# Variants of a minibinder against mouse thiosulfate sulfurtransferase/rhodanese-like domain-containing protein 3

The binder covers a patch of mouse thiosulfate sulfurtransferase/rhodanese-like domain-containing protein 3 where a short loop runs into a helix. This surface combines nonpolar side chains, accessible backbone groups and charged residues. The binder is a 63-residue miniprotein with three helices.

Target sequence: MLARLVLGTSGRAALGSVEPALGGLKSIWRCSQAFCSTPKGVTYRELKSLLNSKDIMLIDVRNTLEILEQGKIPGSINIPLDEVGEALQMNPVDFKEKYCQVKPSKSDRLVFSCLAGVRSKKAMDTAISLGFNSAQHYAGGWKEWVTYEISEEKQES

Starting binder: SADSAELYYLLDILLDMEASGEIDDATVDEIEERTRKIRARNRRRGKLYRLFFAAIRRLRARQ

Folding the sequences together gives this model.
Amino acid sequence: MLARLVLGTSGRAALGSVEPALGGLKSIWRCSQAFCSTPKGVTYRELKSLLNSKDIMLIDVRNTLEILEQGKIPGSINIPLDEVGEALQMNPVDFKEKYCQVKPSKSDRLVFSCLAGVRSKKAMDTAISLGFNSAQHYAGGWKEWVTYEISEEKQES
Amino acid sequence: SADSAELYYLLDILLDMEASGEIDDATVDEIEERTRKIRARNRRRGKLYRLFFAAIRRLRARQ
Repeated sequence: MLARLVLGTSGRAALGSVEPALGGLKSIWRCSQAFCSTPKGVTYRELKSLLNSKDIMLIDVRNTLEILEQGKIPGSINIPLDEVGEALQMNPVDFKEKYCQVKPSKSDRLVFSCLAGVRSKKAMDTAISLGFNSAQHYAGGWKEWVTYEISEEKQES
Repeated sequence: SADSAELYYLLDILLDMEASGEIDDATVDEIEERTRKIRARNRRRGKLYRLFFAAIRRLRARQ
């Protein structure tokens, strides 16, 4: 039952996964309300494309030890989850001093990532509540990134 | 695999509790039970399970 992936409470009116029961146009109709109300995620392919074009700021909300022991998605900056709210509210000078990056504006596209999507969704929701309305998250997380990157290296060699 | 994805998801939940400081002992116990069942089914041993049980120990020590 944990594979059901019910993040947070069950209080949302999401139509329960739009079942692939029929898998046709009717499935799209059943999802219409949920799609309009939910934050957006990005896929591995979309994230890789966005990083290559430098169109986003990728924020990894894992703790510092995870970054040191496991590595990071190239181009990401590390802002641990418990620091995200304060970081997005601090003045630009302090932000740059602490994170070595220019503080994003509220119109910038932020993508949050973590290990497997739980923490990054929280971080995305926090950013949206602070006015960063273009915030998204990479739900696949570090575990998915590593998996796909290893697969691509094997095919290139 | 589906079991591997579940393990990472459960670990992320433990790490979320640690970051927030909002620890629910019942959820920790349930996650530990599910992790042990997955380990037995897959016969996997290694770093992921060590990280898992280390996180559980840290959460329980903060209570």

All structures and outcomes here are computed rather than measured, with a model's score for the interface judging each effect on binding. Each step alters the parent, meaning the best design so far, and its changes carry forward only if the variant becomes the new parent.

1. Arginine goes in place of Lys47, a residue in the binder's third helix with no lasting target contact. The variant is inferior by the score, so the starting design stays the parent. Arg47 makes no lasting contact either, but the binder shifts, gaining contacts with target Ile28, Ser32 and Ala34 and losing some packing on Leu81, Leu115 and Val118. That loss may be the cost, though the contacts do not explain why such a mild change moves the binder.

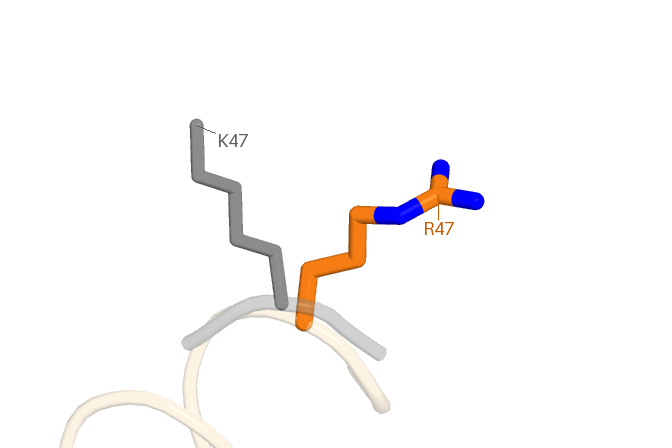
Arginine in place of Lys47, with the old binder laid onto the new pose, the old side chain gray and the new one orange; target residues, blue in close-ups, are too distant to appear here. Here and below, any dashes link polar atoms that lie close in one sampled model; some don't hold up in repeat predictions, and the text doesn't count them.

2. The first helix takes methionine in place of Tyr9, phenylalanine in place of Leu10 and isoleucine in place of Asp12. Tyr9 rests on target Val118, and Leu10 grazes target Leu2. Asp12 lies against target Leu115, Ala116 and Val118, hydrogen-bonds to the backbone of Ala116, Gly117 and Val118, and forms a salt bridge with Arg119. By the score, the variant is about level with the parent, which is kept. The binder docks differently: Met9 meets target Trp29 and Lys143, Phe10 meets target Ser32 and Phe35, and Ile12 meets target Val6, Leu115 and Lys143. New nonpolar packing may offset the lost polar bonds.

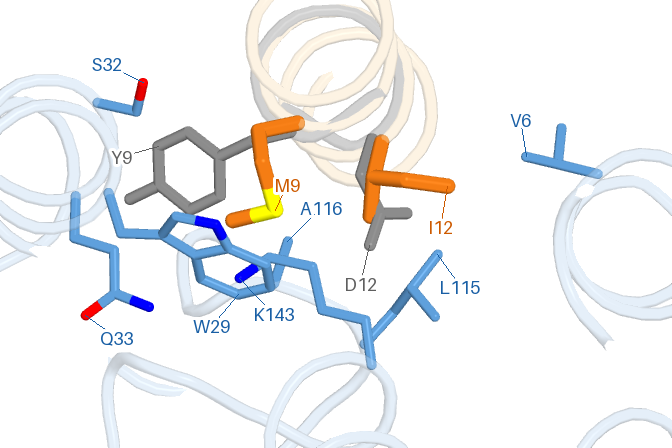
Isoleucine in place of Asp12 and methionine in place of Tyr9, with the old binder overlaid, near target Val6, Trp29, Leu115 and Lys143.

3. This step puts methionine in place of Leu10 and, in the second helix, aspartate in place of Glu32 and alanine in place of Arg34. Leu10 brushes target Leu2, Arg34 rests against it, and Glu32 has no stable partner on the target. The score is essentially unmoved, and the parent stays. None of the new residues holds a contact, although binder Tyr9 gains a hydrogen bond to target Glu19 as the pose shifts. The contact with Leu2 appears to matter little.

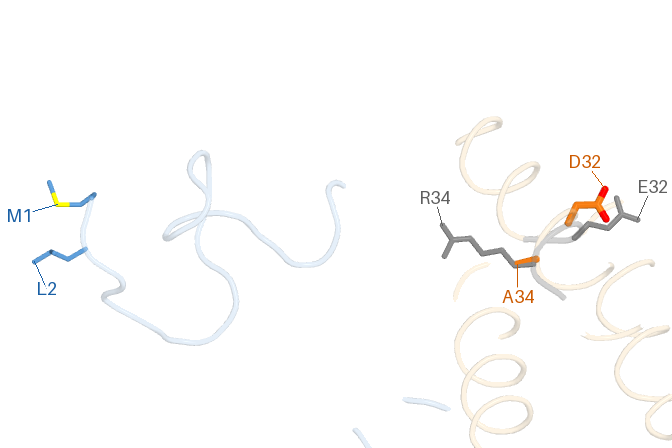
Alanine in place of Arg34 and aspartate in place of Glu32, with target Met1 and Leu2.

4. The first helix receives valine in place of Ile13, which touches target Val118, and tyrosine in place of Leu15, which touches target Arg119. The pair is superior by the score, and both changes carry forward. In a shifted pose, Val13 still meets Val118, while Tyr15 reaches target Glu66 as well as Arg119. An aromatic ring with a polar tip plausibly suits these charged neighbours better than leucine, but neither change is tested alone.

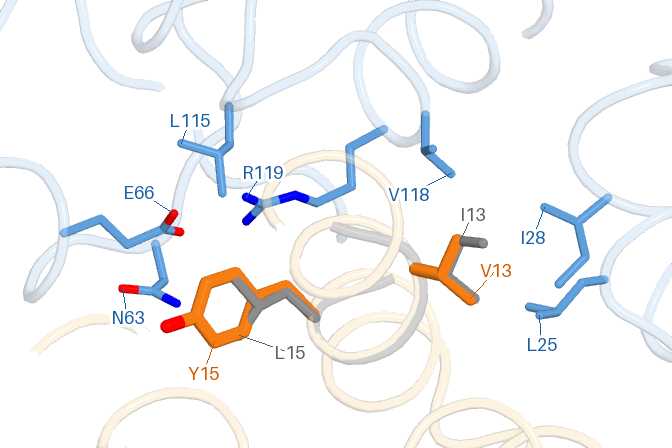
Tyrosine in place of Leu15 and valine in place of Ile13, with the old binder overlaid, near target Glu66, Leu115, Val118 and Arg119.

5. Tryptophan in place of Tyr9 comes with two loop changes, threonine in place of Glu22 and isoleucine in place of Asp24. Of the old residues, only Tyr9 reliably touches the target, at Val118. This combination is inferior by the score and is dropped. Trp9 keeps Val118, adds target Leu25, Ile28 and Trp29, and hydrogen-bonds to Ser32. Ile24 meets target Val18 and Leu22, while Thr22 stays free. The added contacts do not explain the decline, a reminder that a broader interface need not improve predicted binding.

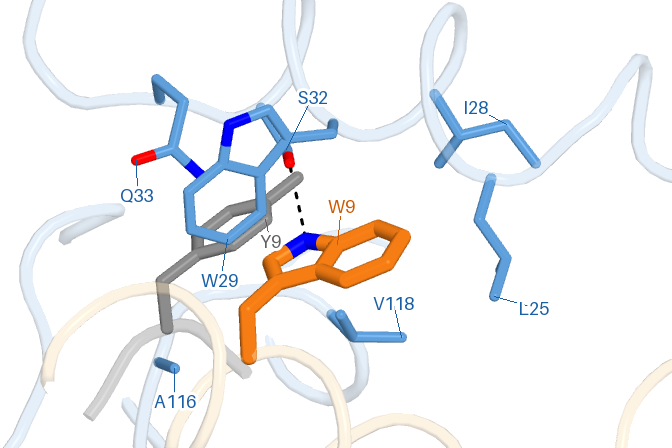
Tryptophan in place of Tyr9, among target Leu25, Ile28, Trp29, Ser32 and Val118.

6. The single change is phenylalanine in place of Asp12, the residue bonded to the target's Arg119 and to its backbone from Ala116 to Val118. Variant and parent roughly tie by the score, so aspartate stays. The binder adopts another pose, with Phe12 against target Val6, Thr9, Ser10, Leu15, Leu115 and Lys143. The large ring may recover through packing what it gives up in polar bonds.

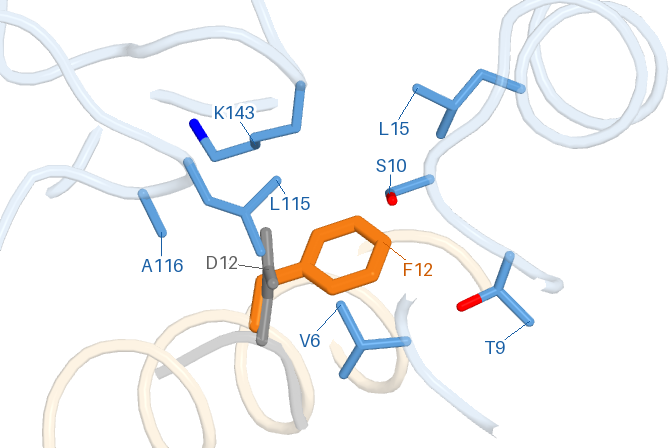
Phenylalanine in place of Asp12, with the old binder overlaid, near target Val6, Thr9, Ser10, Leu15, Leu115 and Lys143.

7. Leucine goes in place of Asp12, whose target partners are that same backbone stretch and Arg119. By the score, the result is far inferior, and it is discarded. The binder again sits differently, with Leu12 touching target Val6, Leu115 and Lys143. Leucine cannot make aspartate's polar bonds and probably offers less compensating surface than phenylalanine. The similarly sized isoleucine in step 2 may have had help from its accompanying changes.

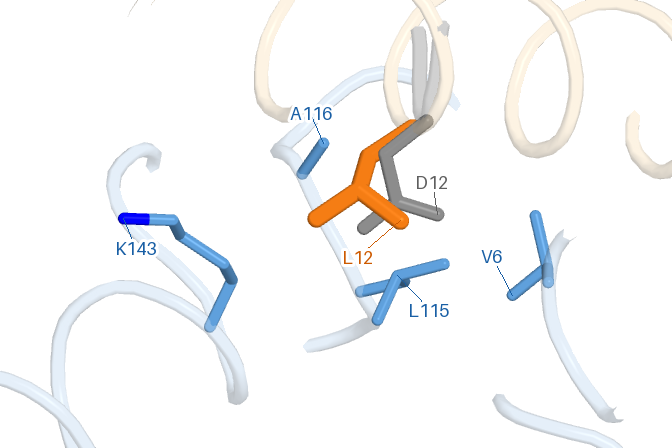
Leucine in place of Asp12, with the old binder overlaid, near target Val6, Leu115, Ala116 and Lys143.

8. This step combines serine in place of Asp16, alanine in place of Arg34 and glutamine in place of Arg44. Asp16, in the first helix, lies against target Val118 and Lys122 and forms a salt bridge with the lysine. Neither Arg34 nor the loop residue Arg44 holds a target contact in this parent. The variant is probably inferior by the score and is not kept. Ser16 hydrogen-bonds to Lys122, the other new residues stay free, and the shifted binder gains contacts with target Trp29 and Ser32. These contacts do not single out a cause.

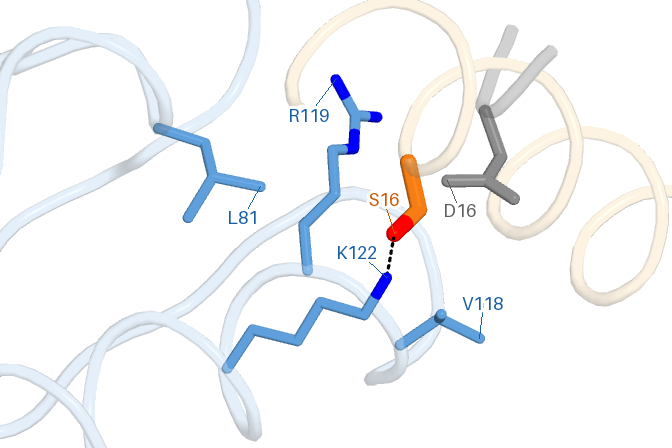
Serine in place of Asp16, with target Leu81, Val118, Arg119 and Lys122.

9. The binder takes isoleucine in place of Tyr9, tyrosine in place of Ala19 and valine in place of Arg34. In the first helix, Tyr9 touches target Val118 and Ala19 touches target Leu81, while Arg34 has no regular partner. The variant proves far inferior by the score, leaving the parent unchanged. The model cannot place the binder reliably. Tyrosine may be too bulky for alanine's spot beside Leu81, although the other changes could contribute.

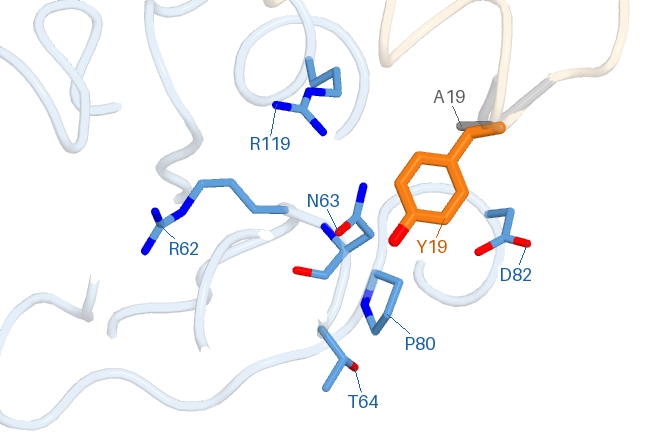
Tyrosine in place of Ala19, with the old binder overlaid, near target Arg62, Asn63, Thr64, Pro80, Asp82 and Arg119.

10. Tryptophan in place of Tyr9, which rests on target Val118, now comes alone. The score hardly distinguishes it from the parent, and tyrosine is retained. Trp9 touches target Ala3, Leu25, Ile28 and Trp29 as well as Val118. Either ring seems adequate to cover Val118, which suggests that the decline in step 5 involves the loop changes.

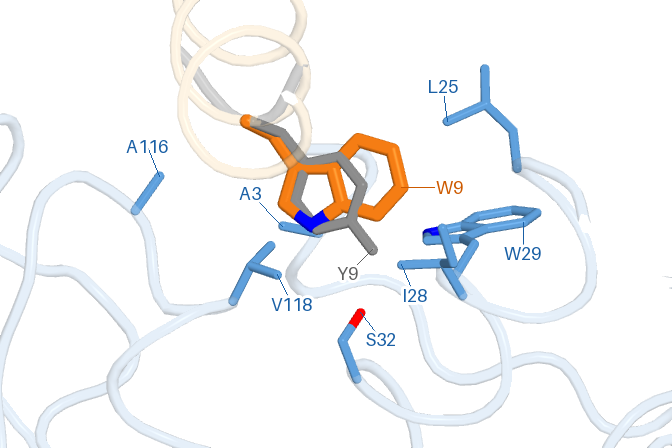
Tryptophan in place of Tyr9, with target Ala3, Leu25, Ile28, Trp29 and Val118.

11. Serine goes in place of Asp16 by itself, replacing a side chain that touches target Val118 and pairs its charge with target Lys122. This variant is superior by the score and becomes the parent. The pose shifts, and Ser16 hydrogen-bonds to Lys122. A smaller polar group may let the helix settle better while still engaging the lysine. The likely setback in step 8 therefore seems to depend on the accompanying arginine replacements.

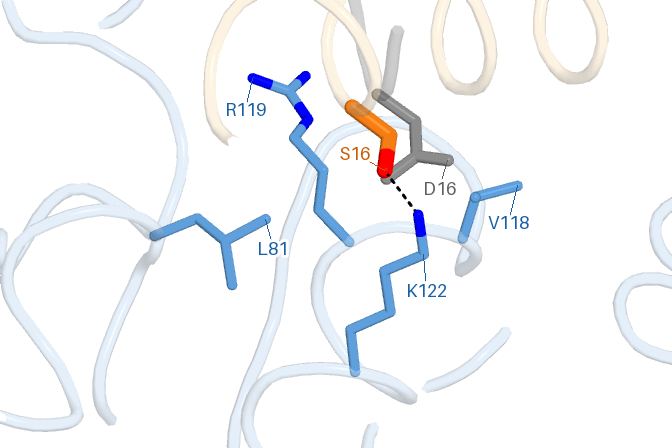
Serine in place of Asp16, beside target Leu81, Val118, Arg119 and Lys122.

12. The changes are threonine in place of Ser20 in the first helix, phenylalanine in place of Arg45 in a loop, and arginine in place of Lys47. None of the old residues keeps contact with the target. Together the changes are superior by the score, and all carry forward. The pose shifts, Thr20 only grazes target Leu81, and Phe45 and Arg47 stay off the interface, so the contacts explain little. Arg47 alone is unfavourable in step 1, so its effect may be outweighed here or depend on context.

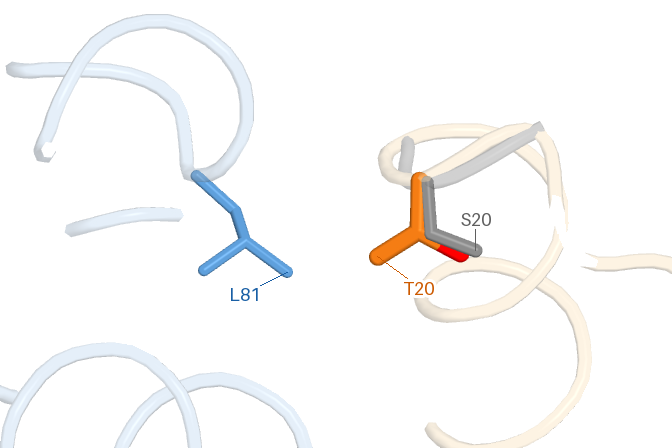
Threonine in place of Ser20, with the old binder overlaid, beside target Leu81.

13. This step puts methionine in place of Asp12, glycine in place of Ala19 and leucine in place of Arg34. Asp12 holds the target backbone and Arg119, Ala19 touches target Leu81, and Arg34 is free of the target. The variant is far inferior by the score, and the parent stands. No dependable pose emerges. Methionine cannot reproduce aspartate's bonds and glycine tends to loosen helices, so both are plausible causes, but their effects cannot be separated.

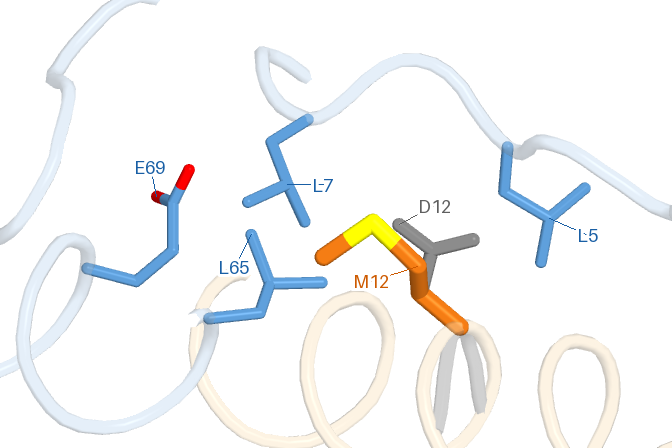
Methionine in place of Asp12, with the old binder overlaid, near target Leu5, Leu7, Leu65 and Glu69.

14. Each helix receives a change: glutamate in place of Ser4, arginine in place of Glu33 and leucine in place of Phe52. None of the old residues has a persistent target contact. By the score, the variant is superior, and it becomes the parent. The pose shifts, yet the new side chains also stay clear of the target. The contacts offer no explanation, though an effect on the binder's own fold is possible.

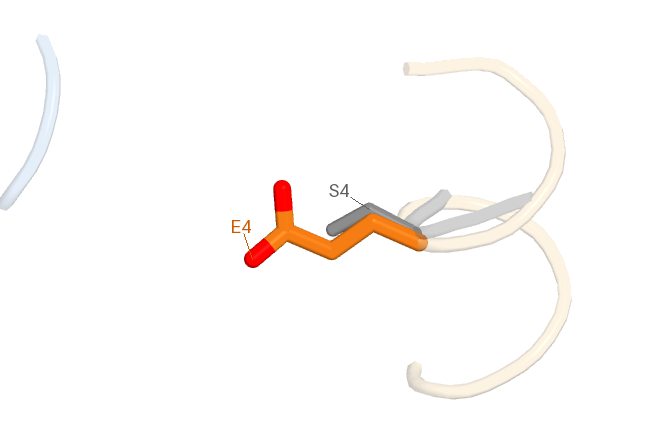
Glutamate in place of Ser4, with the old binder overlaid and no target residue near enough to draw.

The design from step 14 is the best overall, far superior to the start by the score and with a confidently predicted interface. It carries Glu4, Val13, Tyr15, Ser16, Thr20, Arg33, Phe45, Arg47 and Leu52.

Final binder: SADEAELYYLLDVLYSMEATGEIDDATVDEIERRTRKIRARNRRFGRLYRLLFAAIRRLRARQ

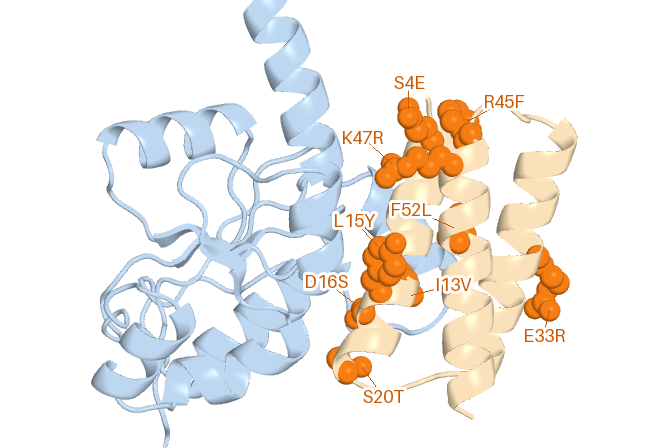
The whole final complex, with the target pale blue, the binder pale orange and side chains that differ from the start as orange spheres.

For this target, the predictions favor an interface carried by the binder's first helix and centred on Asp12, whose carboxylate engages the target backbone from Ala116 to Val118 and pairs with Arg119. Aromatic and nonpolar side chains surround it: binder Tyr8 and Leu11 cover target Leu115, with Tyr8 also reaching target Lys143, while an aromatic ring at position 9 and Val13 cover target Val118. Further along, the predictions favor tyrosine at 15 against target Glu66, Leu115 and Arg119, serine over aspartate at 16 facing target Lys122, and a small alanine at 19 against target Leu81.

They argue against nonpolar replacements for Asp12, which at best tie in another pose and at worst fall far behind. Tyrosine or glycine at 19 also looks risky, though each appears only alongside other changes. Extra packing on the target's N-terminal region brings no predicted gain, while changes away from the interface can move the score either way and need checking in the design that will carry them.